# Design review: a minibinder for a SnoaL-like domain

The target is a SnoaL-like domain from Rhodobacterales.

Target sequence: MTASAAEIYQAFLDEGSRMIMAGDFAAVARRMVYPQTMETSDGVLFYDDPSDMERAAASFRAFLATMGATDYHRLCVFAEIDADGTGIFGEHTTYIIRGGQFAVPPYRNRMWLRLDDGVWRGAGLAAAVSNHVCTILAPEQLRAARGLQA

Starting binder sequence: NEELTLLFHKLSMRAIDKLRGKRTKKAWKELVEIAWQLGQAMEEADENPTEEVQKEIKKLKKKLIKHLKKNYGPYAGSPAYKDLIDFLKNN

Structure prediction before any mutation:
Amino acid sequence: MTASAAEIYQAFLDEGSRMIMAGDFAAVARRMVYPQTMETSDGVLFYDDPSDMERAAASFRAFLATMGATDYHRLCVFAEIDADGTGIFGEHTTYIIRGGQFAVPPYRNRMWLRLDDGVWRGAGLAAAVSNHVCTILAPEQLRAARGLQA
Amino acid sequence: NEELTLLFHKLSMRAIDKLRGKRTKKAWKELVEIAWQLGQAMEEADENPTEEVQKEIKKLKKKLIKHLKKNYGPYAGSPAYKDLIDFLKNN
């Protein structure tokens, strides 16, 4: 059976969400392409190697904990595969939940995946909201990213 | 701007193996910065189209096209490169 682009995208989200909540940040980093970017309306962060991604995932997990998050779910809205079958682009909604309530308003993300030797890896992420609404970048990471940009 | 980001990402995916070199990675980061700034300016123009914002957009487009031709010339025949250049020229 062949998974659709949406099924591949959703499976990647689910595995990543589970790894983040479990604190397995090395596993998160191993499923990524380097270099890549993650961006919000506040700036762009560059991830040059797995250690950058590990630190980012750890910071994000800590941020979820400070919000009292009990659940971290992401739901694919759409995904489409490139003509040559090696890239997937899609959009999802992120839900951060604290005891049955949203810890922040749900927000949209766009993500790219790349097929490397039979493995789909994360190749980039963008959110069309500021970082204080979207928790992609921890505050110290955003300051470092702005320093690189500025 | 969502379309600009998508087009630039598609080109980046075609060039990713070249990003292992220190100079190539630096050039890519510079292009991402310019593209991000352009996207922000285009979004501001959608909300508040002043002459200053339109002038900045024009400047950033020229800067981005110049850097693309300088650093991504080997990809000029690819659909990803052509689509991005066409977007920047036609807006």

All structures and binding effects described here are computed predictions, and none has been measured.

## 1. Glu2 to Pro

The first variant changes Glu2 to Pro at the start of binder helix 1, where the glutamate forms a salt bridge with target Arg110. The mutation is predicted to be harmless but brings no gain, so the starting sequence remains the working design. Proline only grazes Arg110, which suggests that this salt bridge contributes little.

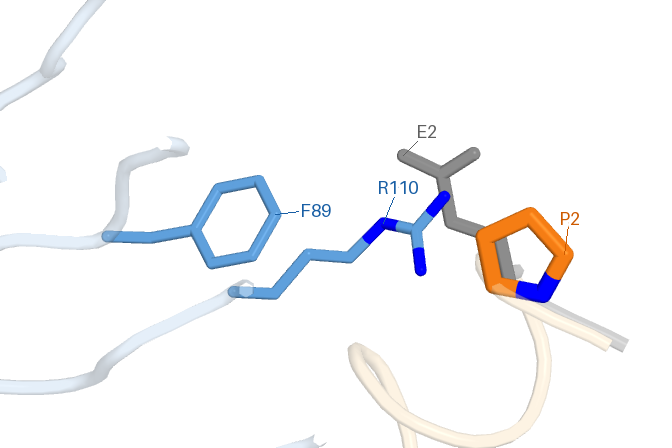
Glu2 to Pro, with the old side chain in gray, the new one in orange, and target Phe89 and Arg110 in blue. Each close-up shows one of several predicted models, with close polar atoms joined by dashes; the text goes by what most predictions agree on, which may be fewer bonds.

## 2. Glu2 to Pro and Lys10 to Leu

Glu2 to Pro, which removes the bridge to target Arg110, is paired with Lys10 to Leu, at a helix 1 site that brushes target Asp82. Predicted affinity falls sharply, and the pair is dropped. The binder cannot be placed reliably, so its new contacts are unknown. Since Pro2 alone is tolerated, the likely cause is Leu10 or the combination.

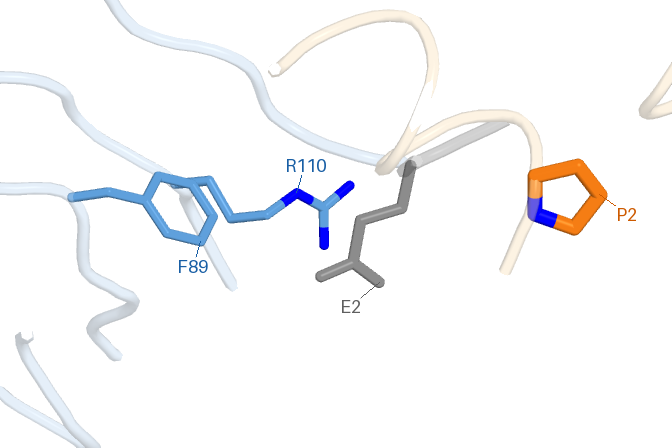
Glu2 to Pro near target Phe89 and Arg110, with the variant laid onto the earlier design's pose.

## 3. Mutations at 10, 14, 17 and 29

This variant combines Lys10 to Arg, Arg14 to Gln, Asp17 to His and Lys29 to Arg. Lys10 and Arg14 lightly touch target Asp82 and Asp84, respectively. Asp17 pairs with target Arg114, while Lys29 in helix 2 rests on target Phe46 and pairs with Asp48.

The set is predicted to impair binding and is not kept. No dependable bound arrangement emerges. Disturbed charge pairing may be responsible, but no single mutation can be blamed.

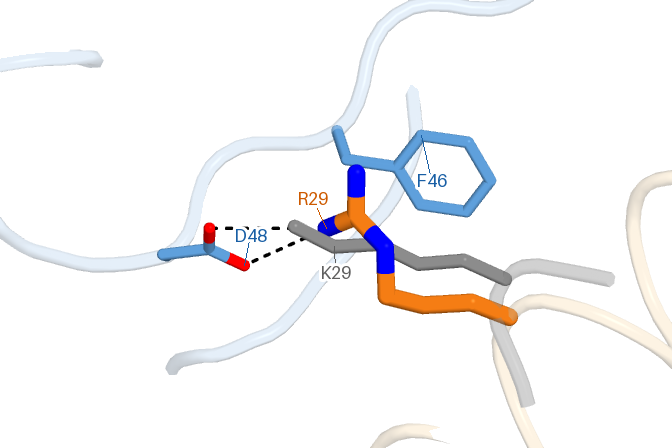
Lys29 to Arg beside target Phe46 and Asp48.

## 4. Asp86 to Ser

Asp86 to Ser alters a helix 4 residue that makes no lasting contact with the target. The mutation is predicted to be helpful and enters the working design. Serine does not engage the target either, so the contacts leave the gain unexplained.

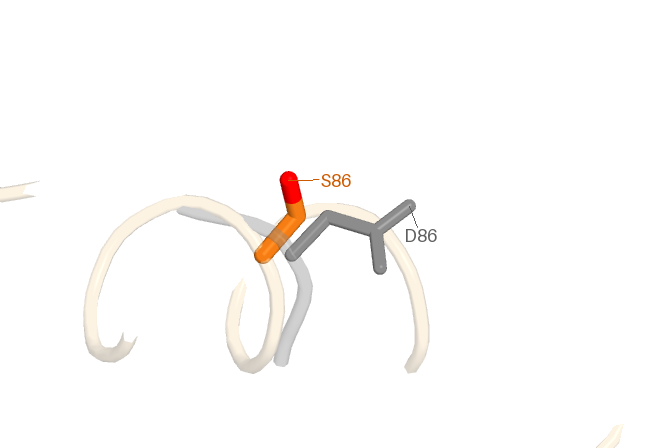
Asp86 to Ser, with no target residue near enough to draw.

## 5. Mutations at 6, 19, 20 and 29

The mutations are Leu6 to Phe, Leu19 to Arg, Arg20 to Ile and Lys29 to Trp. In helix 1, Leu6 lies against target Phe89 and Trp112, and Leu19 against target Pro35. Loop residue Arg20 hydrogen-bonds to the backbone of target Tyr34, and Lys29 meets target Phe46 and Asp48.

Together they are predicted to be very harmful, and the working design stands. The variant's position on the target is uncertain. Larger rings may crowd the interface, and Arg19 puts a charge at a nonpolar contact, but these effects cannot be separated.

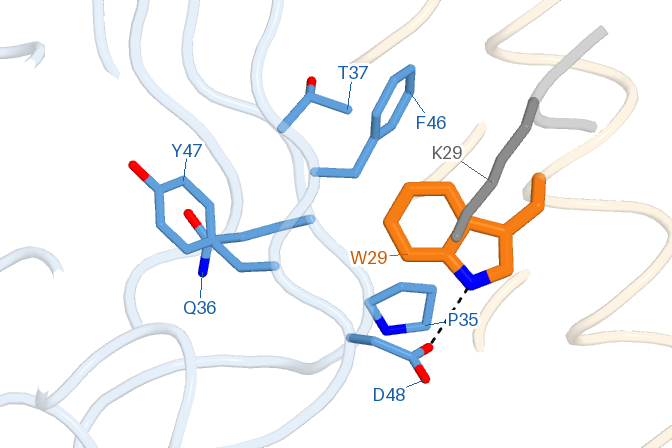
Lys29 to Trp among target residues including Pro35, Thr37, Phe46 and Asp48.

## 6. Glu33 to Val

In binder helix 2, Glu33 to Val replaces a side chain that just reaches target Phe46. Predicted affinity is essentially unchanged, and the variant is set aside. Valine settles against the ring, as suits a nonpolar residue. Elsewhere, binder Asp17 gains a salt bridge to target Arg114 while binder His9 leaves target Ala123, so gains and losses may cancel.

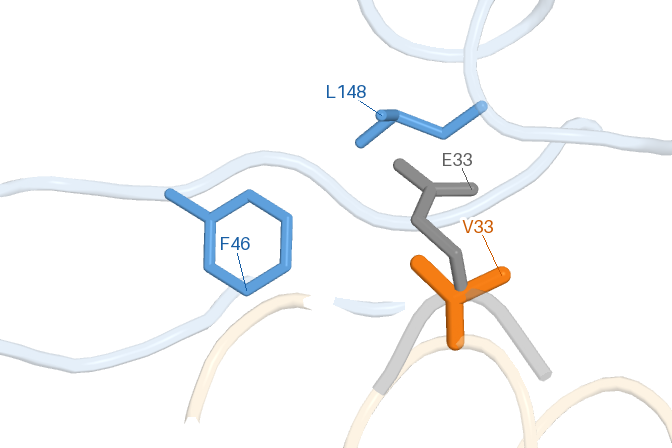
Glu33 to Val next to target Phe46 and Leu148.

## 7. Glu33 to Leu

Glu33 to Leu puts a larger nonpolar residue at the same glancing contact with target Phe46. This is predicted to be neutral, and the working design keeps Glu33.

Leucine reaches target Phe46 and Leu148. Binder Asp17 again bridges to target Arg114 and binder Trp36 gains target Gln149, but binder His9 and Val32 lose target Ala123 and Val44, respectively. Extra nonpolar contact here appears to bring little net benefit.

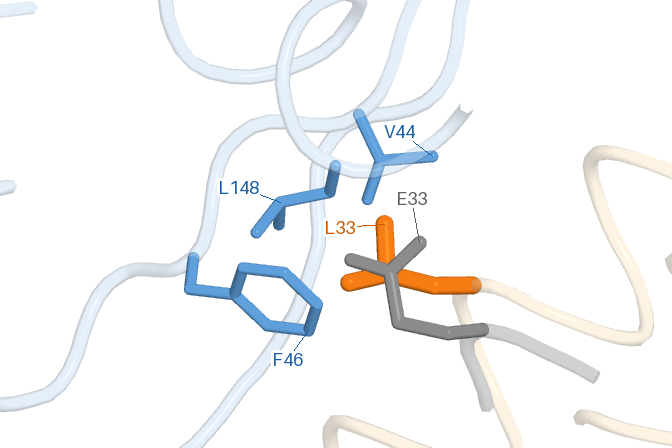
Glu33 to Leu with target Val44, Phe46 and Leu148.

## 8. Leu19 to Tyr and Arg20 to Lys

Leu19 to Tyr and Arg20 to Lys change the end of helix 1 and the adjoining loop. Leu19 rests on target Pro35, and Arg20 bonds to the backbone of target Tyr34 while lying near the target's similarly charged Arg114. Predicted affinity falls, so neither mutation is retained.

Tyrosine finds no stable partner and lysine only skims Tyr34. Losing both original interactions plausibly outweighs the salt bridge that binder Asp17 gains with Arg114.

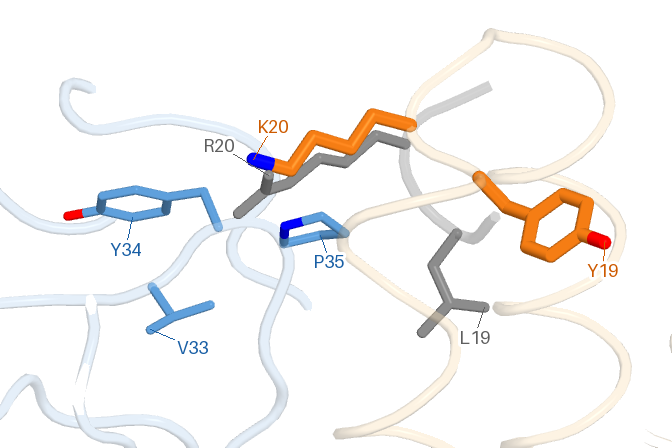
Leu19 to Tyr and Arg20 to Lys near target Val33, Tyr34 and Pro35.

## 9. Arg20 to Lys and Lys29 to Pro

Here Arg20 to Lys accompanies Lys29 to Pro. The arginine holds the backbone of target Tyr34, and Lys29 contacts target Phe46 and Asp48. The pair is predicted to impair binding severely and is discarded.

The modelled complex is too uncertain to show contacts. Proline lacks a backbone amide hydrogen and may distort helix 2, although Lys20 could share the blame.

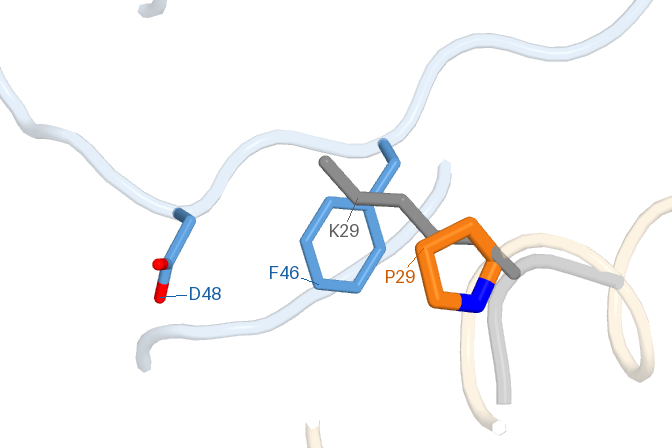
Lys29 to Pro beside target Phe46 and Asp48.

## 10. Mutations at 2, 15, 33 and 48

This variant joins Glu2 to Pro, Ala15 to Leu, Glu33 to Val and Asn48 to Glu. Glu2 pairs with target Arg110 and Glu33 grazes target Phe46. Neither Ala15 in helix 1 nor Asn48 in a loop has a regular target partner. Predicted affinity rises, and all four mutations pass into the working design.

Binder Val33 now lies against target Phe46 and Leu148, while Pro2 scarcely reaches Arg110. The binder's Asp17 and His9 change contacts as in variant 6. Pro2 and Val33 are each neutral alone, which points to Leu15, Glu48 or the combination. Neither of those two engages the target, so the contacts do not settle the cause.

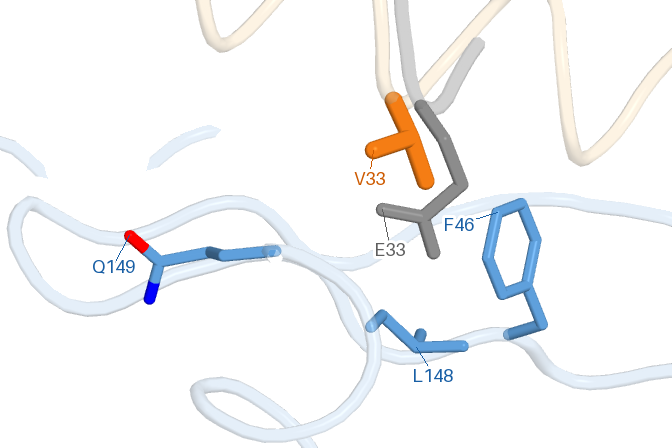
Glu33 to Val with target Phe46, Leu148 and Gln149.

## 11. Lys29 to Glu

Lys29 to Glu reverses the charge of the residue that rests on target Phe46 and pairs with target Asp48. The reversal is predicted to be harmful, so lysine stays.

Glutamate keeps the Phe46 contact but places a negative charge beside Asp48. Repulsion is the likely cost, even though binder Lys25 takes over the salt bridge.

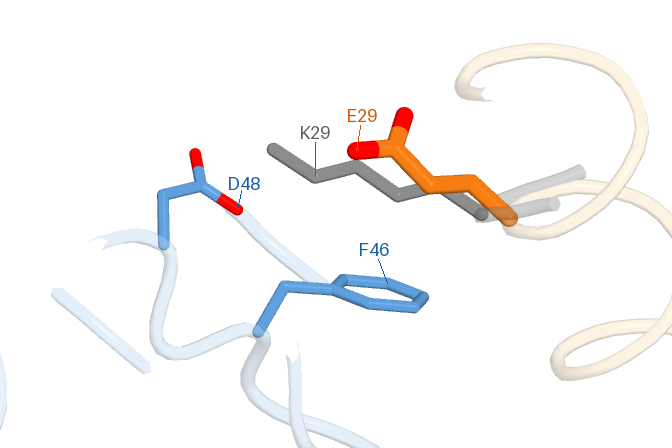
Lys29 to Glu near target Phe46 and Asp48.

## 12. Leu7 to Glu and Pro74 to Ala

Leu7 to Glu in helix 1 comes with Pro74 to Ala in a loop. Neither original residue touches the target consistently. The pair is predicted to improve binding greatly, and this variant becomes the working design.

The new residues also lack lasting target contacts, but the binder shifts its position. Its Leu6 gains target Phe78 and Glu91, and its His9 gains target Phe89. Binder Thr5 and His9 leave target Trp112, and binder Trp28 leaves target Gln36. The benefit may come indirectly from a better seating of helix 1, and cannot be assigned to either mutation alone.

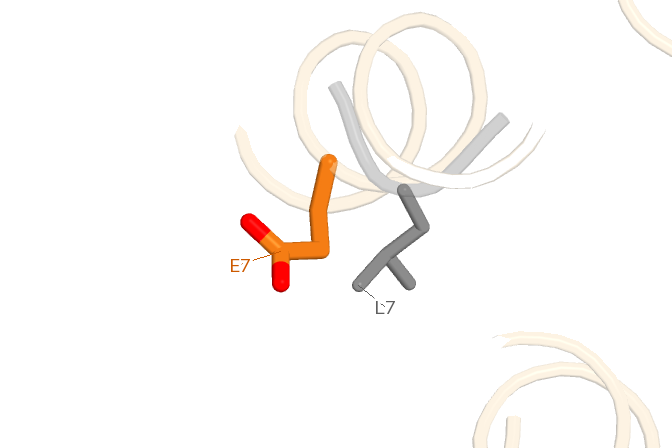
Leu7 to Glu, with the old binder laid onto the new pose and no target residue close enough to draw.

## 13. Mutations at 14, 17, 20 and 25

The mutations are Arg14 to Lys, Asp17 to Gly, Arg20 to Lys and Lys25 to Arg. Arg14 now contacts target Asp82 and Trp112, and Asp17 hydrogen-bonds to that tryptophan and pairs with target Arg114. Arg20 bonds to the target backbone at Pro35 and Ala123, while Lys25 brushes target Asp48. Predicted affinity drops steeply, and the variant is rejected.

Lys14 preserves its predecessor's contacts, and Arg25 gains contact with Pro35 and a bridge to Asp48. However, Gly17 loses both polar interactions, Lys20 loses the Ala123 bond, and binder Met13 leaves target Arg110. Glycine, which also tends to destabilize helices, is a plausible culprit, though it is not tested alone.

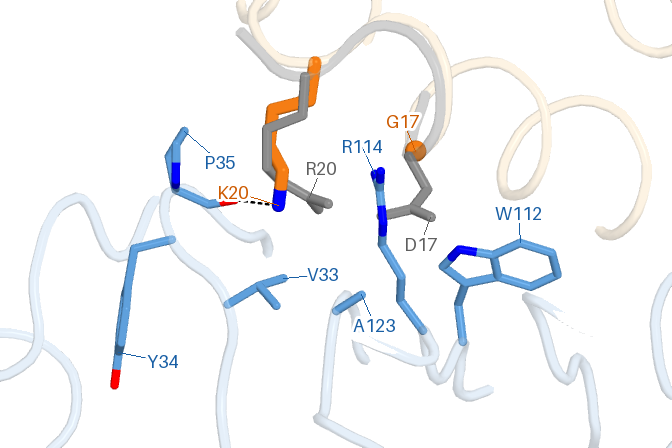
Arg20 to Lys and Asp17 to Gly among target residues including Pro35, Trp112, Arg114 and Ala123.

## 14. Arg20 to Val and Lys29 to Ser

Arg20 to Val replaces the residue bonded to the target backbone at Pro35 and Ala123, and Lys29 to Ser replaces the partner of target Phe46 and Asp48. Predicted affinity holds about level, leaving the working design unchanged.

Valine still touches Pro35 and serine still touches Phe46. Binder Lys25 picks up Asp48, as in variant 11, but without an acid at position 29 to oppose it. Removing Arg20 may also relieve repulsion from target Arg114, offsetting the lost hydrogen bonds.

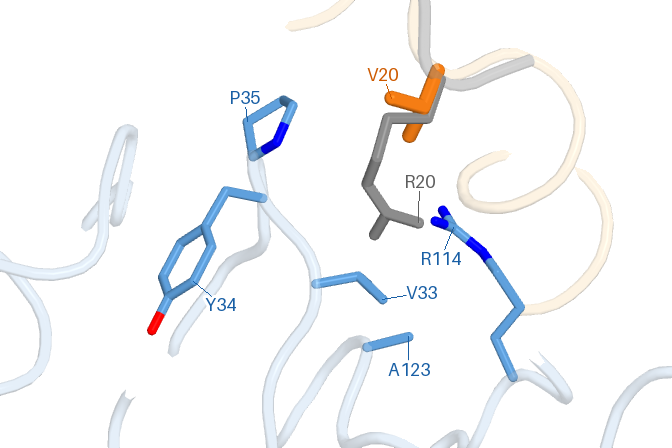
Arg20 to Val near target Val33, Tyr34, Pro35, Arg114 and Ala123.

## 15. Val33 to Gly

Binder Val33 to Gly removes a side chain that leans on target Phe46. The mutation is predicted to be harmless, though it is not adopted. Glycine keeps no regular contact with the target, which supports the view that this position contributes little.

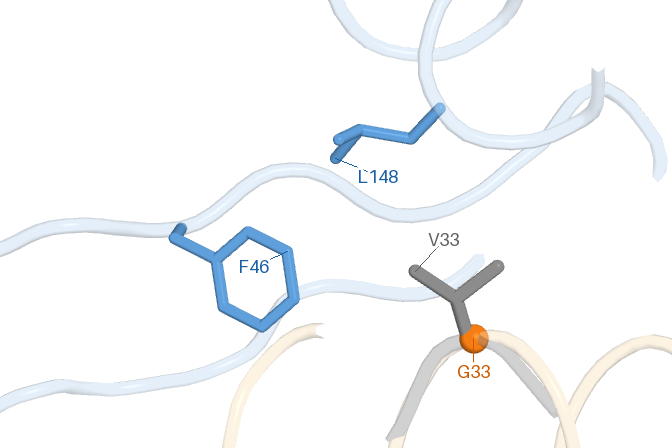
Binder Val33 to Gly beside target Phe46 and Leu148.

## The final design and what the target favors

The best design is variant 12, with predicted binding far better than at the start. It carries Glu2 to Pro, Leu7 to Glu, Ala15 to Leu, Glu33 to Val, Asn48 to Glu, Pro74 to Ala and Asp86 to Ser, and its interface is modelled with confidence.

Final binder sequence: NPELTLEFHKLSMRLIDKLRGKRTKKAWKELVVIAWQLGQAMEEADEEPTEEVQKEIKKLKKKLIKHLKKNYGAYAGSPAYKDLISFLKNN

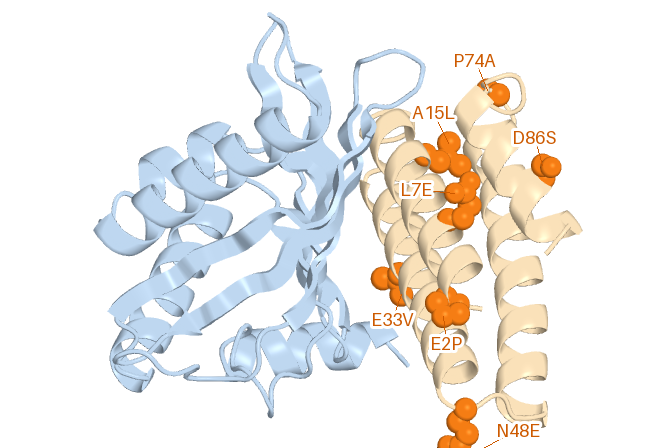
The final complex, with the target in pale blue, the binder in pale orange, and side chains that differ from the start as orange spheres.

The predictions favor two helices that present nonpolar side chains bordered by complementary charges. On binder helix 1, Leu6, His9 and Met13 cover the target surface around Phe78, Phe89 and Trp112. The binder's positive Lys10, Arg14 and Lys18 pair with target Glu80, Asp82 and Asp84, respectively, and its acidic Asp17 holds target Trp112 and Arg114.

On binder helix 2, Trp28 and Val32 cover target Thr37 and Phe46, Trp36 lies along the target from Glu39 to Val44, and Lys29 and Glu43 pair with target Asp48 and Arg110. Many of these binder positions are never mutated, so their importance is inferred from modelled contacts alone.

Binder positions 2 and 33 appear permissive, and positions 20 and 29 accept valine and serine together. The predictions disfavor an acid at 29. With less certainty, because the mutations come in groups, they also argue against proline or tryptophan at 29, lysine at 20, and replacing Lys10, Asp17 or Leu19. Every predicted gain includes a mutation outside the direct contacts, so the predictions favor preserving the nonpolar contacts and charge pairs while varying the scaffold behind them.